Designing a minibinder against a MerR-type helix-turn-helix domain

The target is a bacterial HTH merR-type domain-containing protein, and the sequence used here may be just one domain of it. The binding site lies on its helices and nearby loops, toward the N-terminal end.

The target sequence is: MSTEPLSIGSLAKATGTKVETIRYYESIGLLAAPARTKNNYRAYTPQHLARLSFIRRARALGFSIDQVQELLELADQKDISCKAVDAIAREHLAEIDRKLRDLNTLRFELSNVIVQCGHGTISECRIIETLAPDSATFR

The starting design, a 66-residue minibinder, is: MSERERRLAALKGRLERLLAYAQKNLPGDHELIGIAEALLQDIDESPDEHTPEEYEEQIENVAADV

The predicted pose of the binder on its target:
């Protein structure tokens, strides 16, 4: 197991994160500022790697930067119960569920318009009628 | 003034124009604005950590996402 510090480039490779994104996370306090070598280069620890990995996984699940900050603050508390973390996750899941319902509705509406459009001329095309501002006939 | 310093000054100018474009065209809290600002600060404060080519790549990544 290596105890040698990681350069910003090595950290980027290990986590699949662009260098400029790592720098940004440092600048907003999401990732702790690393020590500097005598050449003034960033020197990251395994704790930085673990934290950045956490941030990346949470962002992949759709959590906002603010939500990731809140999750990390809760995770940093030694005695915190999982209840607070669960509440954040459930709120995010509810948002995802609302978006899925909206997308399913849109998919269903578009599917029906496409089927109707396959039957006729442009004057009978429901896609054109749906997009037109006036109330055209619906058949 | 060295060639490296001249190249970094040119790259900084590109980044400043990109940042101005992003500020005009994106919401003020957009992540890309913060990424560009942090990059600009690093060029000023730690210019030796990356080669000019590496800084150029980072600037190009930001530009592609704008």
């Amino acid at each position: 197991m290596s105890t040698e510090p990681l350069s910003i480039g090595s950290l980027a490779k290990a986590t699949g994160t662009k260098v400029e994104t790592i720098r940004y996370y440092e600048s907003i306090g999401l990732l702790a500022a690393p020590a500097r070598t005598k050449n003034n280069y960033r020197a990251y620890t395994p704790q930085h790697l673990a934290r950045l990995s956490f941030i990346r996984r949470a962002r992949a699940l759709g959590f906002s930067i603010d939500q990731v900050q809140e999750l990390l603050e809760l995770a940093d508390q030694k005695d915190i119960s999982c209840k607070a973390v669960d509440a954040i996750a459930r709120e995010h899941l509810a948002e995802i569920d609302r978006k899925l319902r909206d997308l399913n509705t849109l998919r269903f509406e578009l599917s029906n318009v496409i089927v109707q459009c396959g039957h006729g001329t442009i004057s009978e095309c429901r896609i054109i009628e749906t997009l037109a501002p006036d109330s055209a006939t619906f058949r | 003034m060295s060639e490296r310093e001249r190249r970094l000054a040119a790259l900084k100018g590109r980044l400043e124009r990109l940042l101005a474009y992003a500020q005009k065209n994106l919401p003020g809290d957009h992540e890309l604005i913060g990424i560009a600002e942090a990059l600009l600060q690093d060029i000023d404060e730690s210019p030796d950590e990356h080669t000019p080519e590496e800084y150029e790549e980072q600037i190009e990544n930001v530009a592609a996402d704008v």

On the target, the site takes in the helical residues I8, V19, E20, T21, R23, Y24, Y25, S27, R59 and I65, and the loop residues K18, R36, N40, Y41 and R42. The binder faces it with its second and third helices and the loop between them.

All structures and changes in binding described here are a computational model's predictions, not experimental observations. Each trial makes one or more edits to the binder and is compared with the running best, which at first is the starting design.

What happens when E31M, A38S and N61Y are made together? The variant ranks worse, and the model cannot place it reliably on the target. In the starting design, the binder's E31 rests against the target's Y24 and forms a salt bridge with R59. Its A38 touches the target's R23, and its N61 lies along K18 and E20, hydrogen bonding to the latter. Methionine cannot form that salt bridge and tyrosine is much bulkier than asparagine, but the trial does not separate these possible causes.

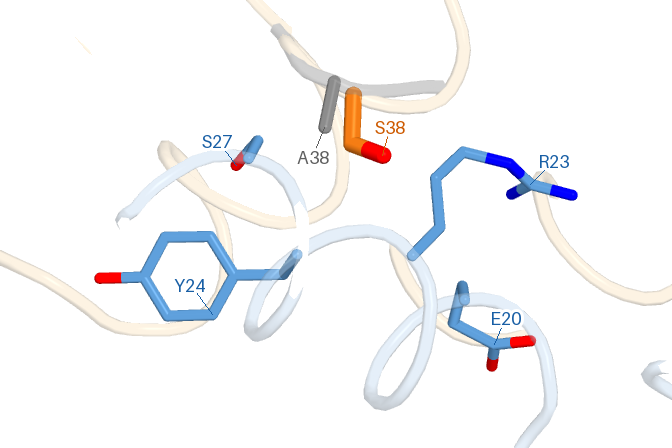
A38S, with the variant laid onto the earlier design's pose, near the target's E20, R23, Y24 and S27; the old side chain is gray, the new one orange and the target's residues blue. Dashes in these pictures mark polar contacts in a single prediction; some don't hold up in repeat predictions, and the text doesn't count them.

How does the combination of S46H, D48V and Q58I fare? It is far less likely to bind, by the model, and has no dependable pose. The binder's S46 had hydrogen bonded to the target's R36 and N40, D48 had a backbone hydrogen bond with Y41, and Q58 lay against V19 and E20 while hydrogen bonding to R23. Two polar side chains become hydrophobic at once, which may suit this charged surface poorly.

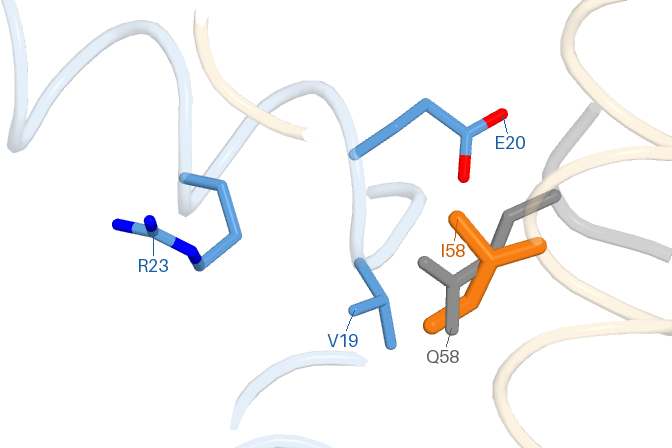
Q58I near the target's V19, E20 and R23.

What does D42V do on its own? It is predicted to be deleterious. The aspartate, on the binder's second helix, forms salt bridges with the target's R23 and R42. Valine still touches R23 but has no charge to offer either arginine. Other contacts shift too: the binder's E49 picks up a salt bridge with R23, while S46 loses its hydrogen bonds. The likely lesson is that contact with R23 is no substitute for pairing with its charge.

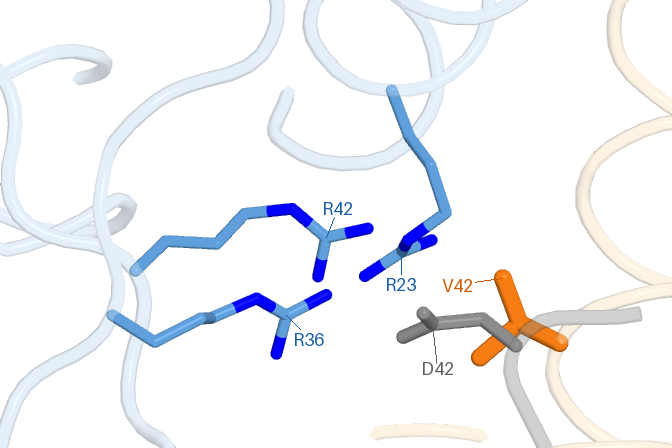
D42V near the target's R23, R36 and R42.

And N61T, on the third helix? This edit ranks worse and leaves the binder's position uncertain. Threonine can hydrogen bond, but it is shorter than asparagine and branches close to the backbone. It may be unable to reach the target's E20 and lie along K18 as asparagine does.

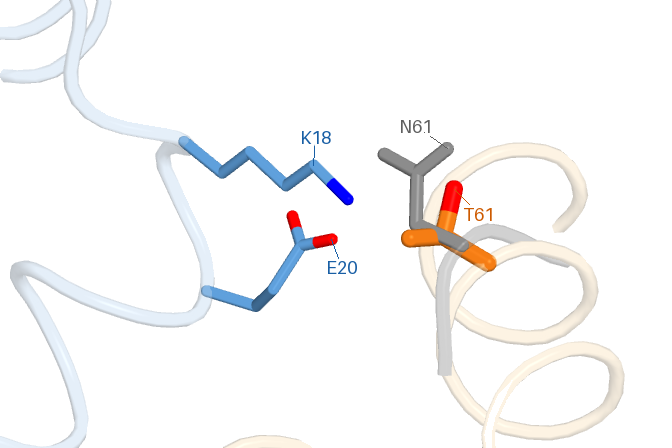
N61T near the target's K18 and E20.

What comes of E45N, E49D and Q58E? The design is less likely to bind, by the model, which finds no convincing placement for it. The binder's E45 only grazed the target's N40, but E49 formed salt bridges with R36 and R42, leaned on Y41 and hydrogen bonded to the backbone of R42. Aspartate keeps the charge with less reach, and Q58E puts an acid beside the target's acidic E20. Either could contribute.

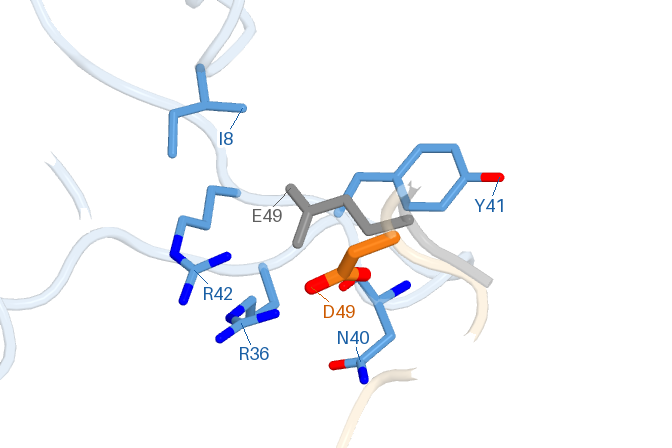
E49D, with the variant laid onto the earlier design's pose, near the target's R36, N40, Y41 and R42.

How does the second helix respond to I35Y? The variant ranks worse. Isoleucine nestles against the target's E20 and Y24, whereas tyrosine keeps Y24 and trades E20 for T21. The binder's Q58 also loses touch with E20. The larger ring seems to disturb the fit around that residue.

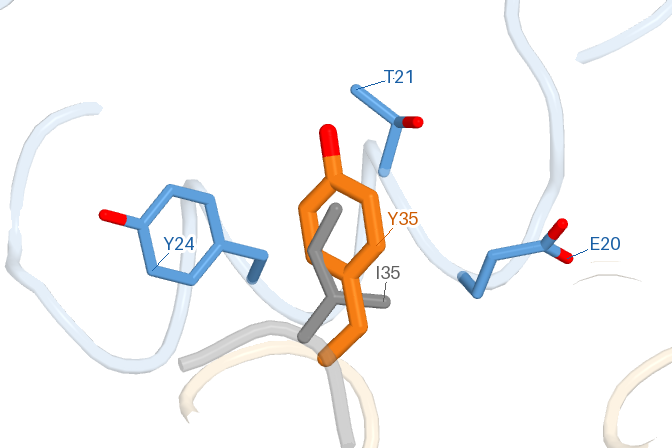
I35Y near the target's E20, T21 and Y24.

What about L26M, S46D and N61H? Together they are predicted to be beneficial, and all three pass into the running best. In the binder's loop, D46 replaces serine's hydrogen bonds to the target's R36 and N40 with salt bridges to R36 and R42. H61 makes the same contacts as asparagine, and position 26 has no lasting contact before or after. The binder's A38 also shifts from the target's R23 to Y24, and the backbone hydrogen bonds involving binder residues 48 and 49 disappear. An acid between two arginines is the most plausible source of the gain, though this trial does not isolate it.

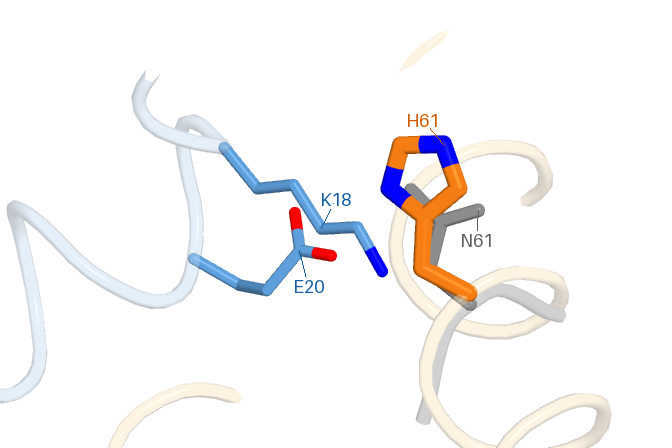
N61H near the target's K18 and E20.

What is the effect of E31R? The variant ranks far worse, with no trustworthy pose. In the running best, the glutamate touches the target's Y24, hydrogen bonds to Y25 and pairs with R59. Arginine brings a longer, positive side chain up to the positive R59, so an attraction probably becomes a repulsion.

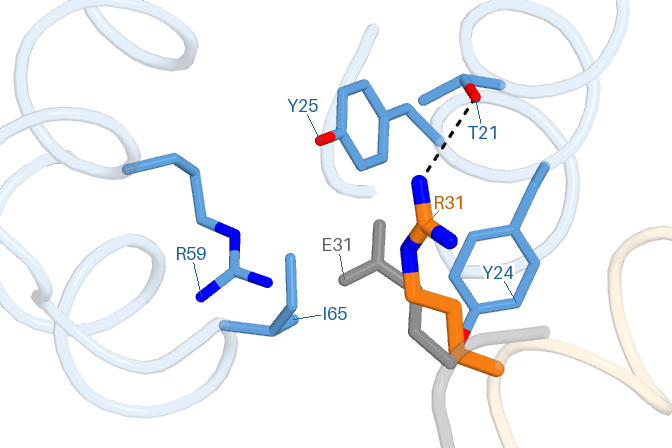
E31R near the target's Y24, Y25 and R59.

Where do A38V, D42F and D48K lead? They are predicted to be strongly deleterious. The binder's V38 keeps the target's Y24 and adds S27, while K48 gives up a marginal contact with Y41. F42 still touches R23 but forms no salt bridges, and the unedited D46 loses its own to R36 and R42. Losing these charge pairs, while putting a lysine near an arginine-rich patch, probably outweighs the added packing.

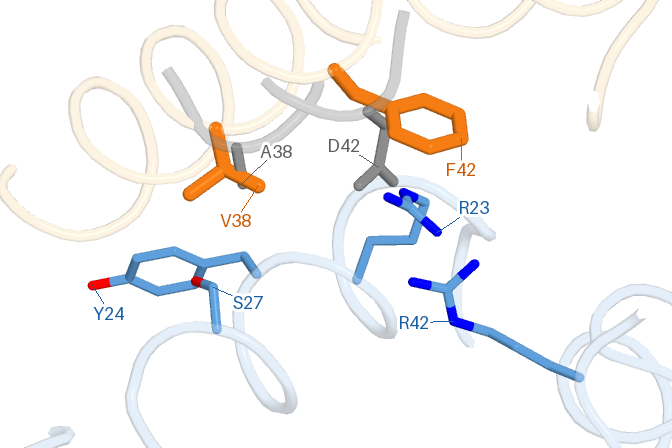
A38V and D42F near the target's R23, Y24, S27 and R42.

What does M1P do at the binder's N-terminus? It makes the design more likely to bind, by the model, and joins the running best. Neither methionine nor proline has a steady contact with the target, and the only interface change is a lost salt bridge between the binder's D65 and the target's K18. The contacts do not explain this gain.

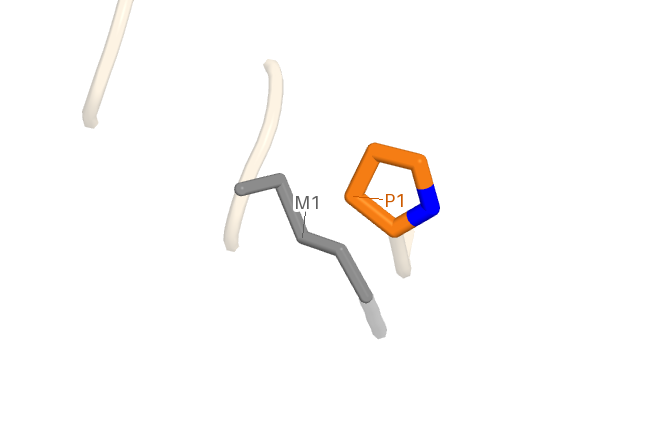
M1P, with no target residue close enough to be drawn.

How do D42F, E49V and Q58K fare as a set? They rank far worse, and the model cannot settle on a pose. The binder's D42 had paired with the target's R23 and R42, E49 with R42 while leaning on Y41, and Q58 had rested on V19 and E20. Removing two acids and adding a base plausibly leaves a poor match for the target's arginines, though no single edit can be blamed.

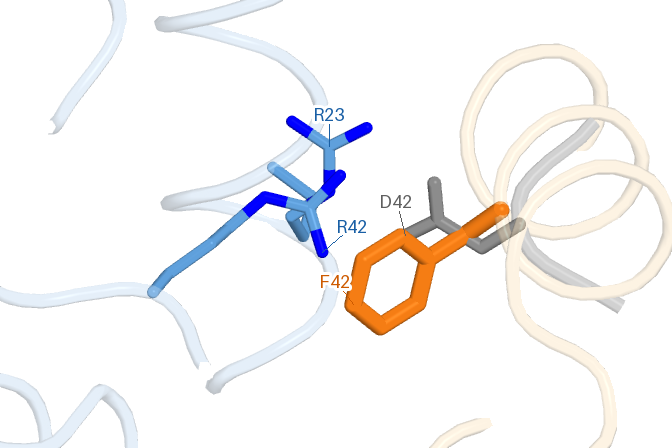
D42F, with the variant laid onto the earlier design's pose, near the target's R23 and R42.

What follows from E31D, A38G and D42E? The design is far less likely to bind, by the model, and its placement is unreliable. Both acids keep their charge but change length. A shorter residue 31 may struggle to reach the target's R59 while touching Y24 and I65, and a longer residue 42 may sit badly against R23 and R42. Glycine also removes the methyl group that met Y24 and tends to loosen helices. Charge alone appears insufficient, although the three effects are entangled.

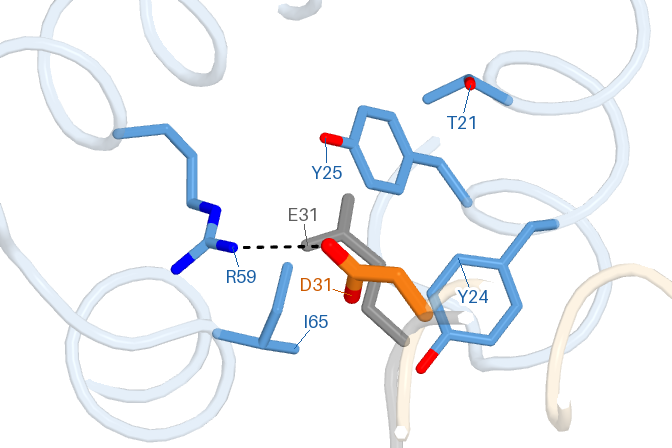
E31D near the target's Y24, Y25, R59 and I65.

What does H50Y change in the binder's loop? It is predicted to be deleterious. Histidine only brushes the target's I8 and V19, whereas tyrosine settles against V19, and the binder's D65 regains its salt bridge with K18. However, the binder's D42 loses its packing against R23 and its salt bridge with R42, and E49 comes away from Y41. The new contact seems to come at its neighbors' expense.

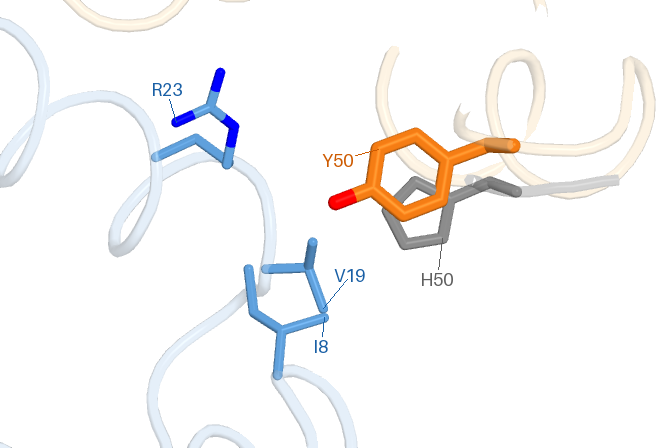
H50Y near the target's I8, V19 and R23.

And E49Q, one position earlier? It ranks better and becomes part of the running best. Glutamine gives up the salt bridge with the target's R42, stays against Y41 and gains a hydrogen bond to the backbone of N40. Its amide can donate a hydrogen bond, which a charged glutamate cannot. With the binder's D46 already paired with R42, another acid here may be worth less than that backbone contact.

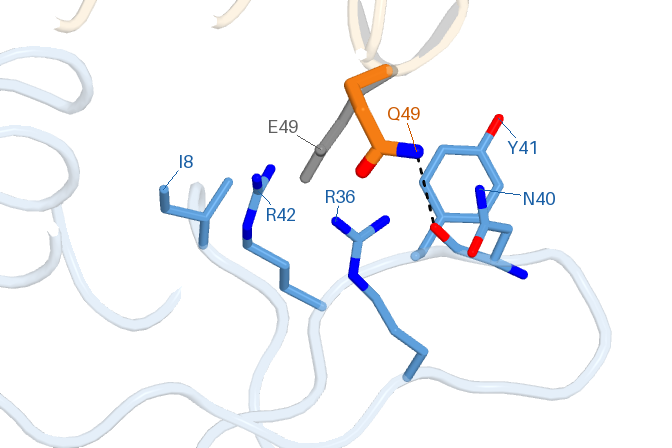
E49Q near the target's R36, N40, Y41 and R42.

What happens when H61N restores the original residue? The edit is predicted to be neutral, so histidine stays. Both side chains lie along the target's K18 and E20 and hydrogen bond to E20, and the binder's I35 merely adds a contact with T21. This suggests that N61H contributed little to the earlier three-edit gain, pointing toward S46D without excluding L26M.

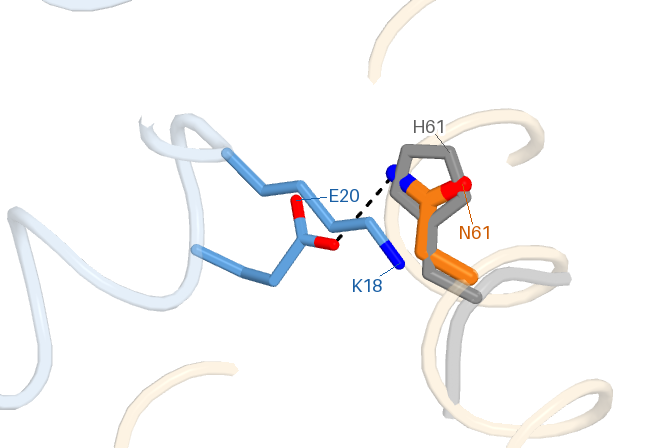
H61N near the target's K18 and E20.

Next door on the third helix, what does E60D do? It ranks about the same and is not kept. Neither acid holds a contact with the target, so a change in length has little to act on. The binder's I35 again picks up the target's T21, with no evident benefit.

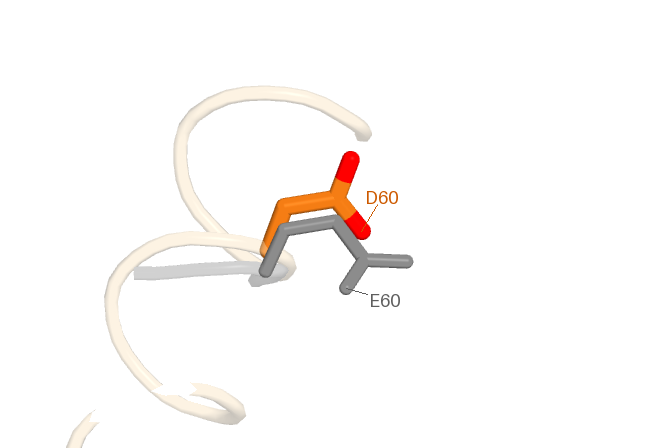
E60D, with no target residue close enough to be drawn.

How about I43L on the second helix? The design is about as likely to bind as before, by the model, and the running best is unchanged. Neither residue engages the target, and exchanging these similar hydrophobic side chains leaves the interface contacts intact.

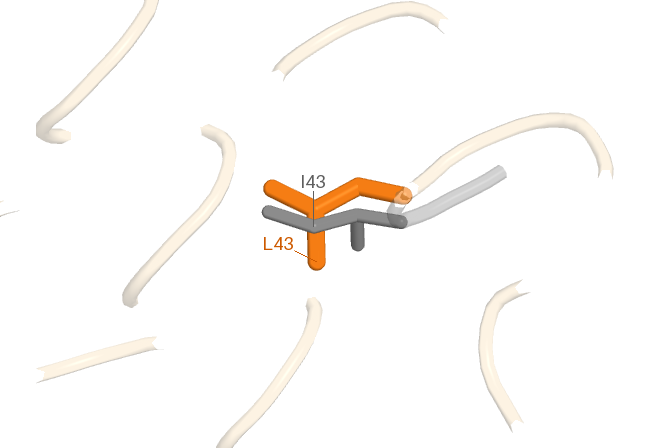
I43L, with no target residue close enough to be drawn.

What results from I35L, D42I and D46E? The combination is predicted to be strongly deleterious and yields no credible pose. Leucine reshapes the side chain that met the target's E20 and Y24, isoleucine removes the salt bridge to R23, and glutamate lengthens the acid that paired with R36 and R42. The lost charge at binder position 42 echoes D42V, but the other edits may share responsibility.

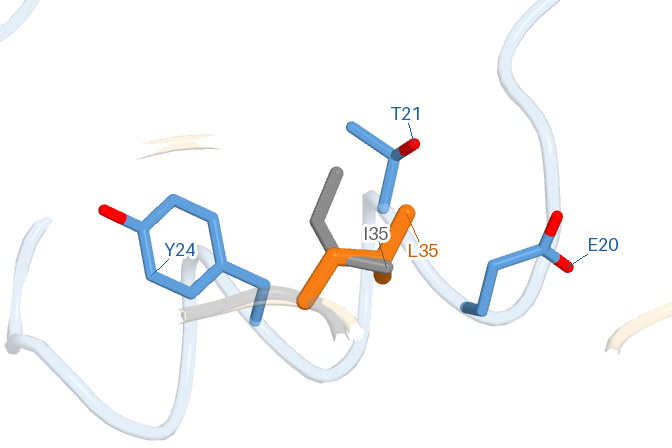
I35L, with the variant laid onto the earlier design's pose, near the target's E20, T21 and Y24.

The overall best design carries M1P, L26M, S46D, E49Q and N61H. It ranks far better than the starting design, and the model is confident in its interface.

Its sequence is: PSERERRLAALKGRLERLLAYAQKNMPGDHELIGIAEALLQDIDEDPDQHTPEEYEEQIEHVAADV

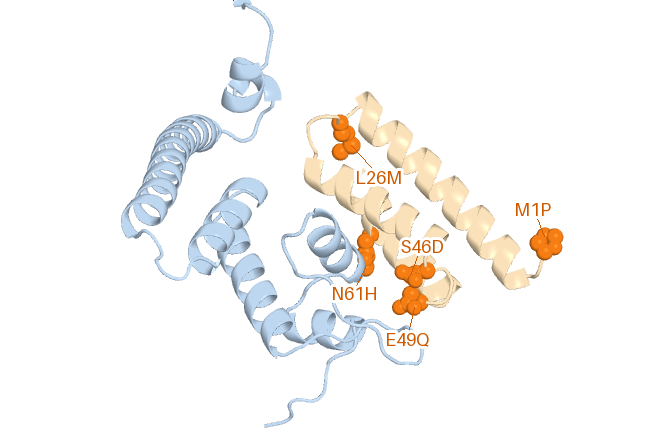
The whole final complex, with the target in pale blue, the binder in pale orange and the side chains that differ from the start as orange spheres.

For this target, the predictions favor well-placed acids facing its arginines: the binder's E31 against R59, D42 against R23, and D46 against R36 and R42. Single edits support the first two, while the case for D46 is inferred from its contacts and a combined trial. At binder position 49, with D46 present, they favor a neutral glutamine that rests on the target's Y41 and hydrogen bonds to the backbone of N40.

The rest of the predicted interface calls for a modestly sized hydrophobic residue, the binder's I35, against the target's E20 and Y24, and asparagine or histidine at binder position 61 to hydrogen bond with E20. The binder's A38 against Y24, and its Q58 against V19 and E20, complete the surface, though neither was edited alone. The predictions argue against a positive charge at binder position 31, a hydrophobic replacement at 42, tyrosine at 35 or 50, and threonine at 61, and they give no support to extra packing that costs the salt bridges around it.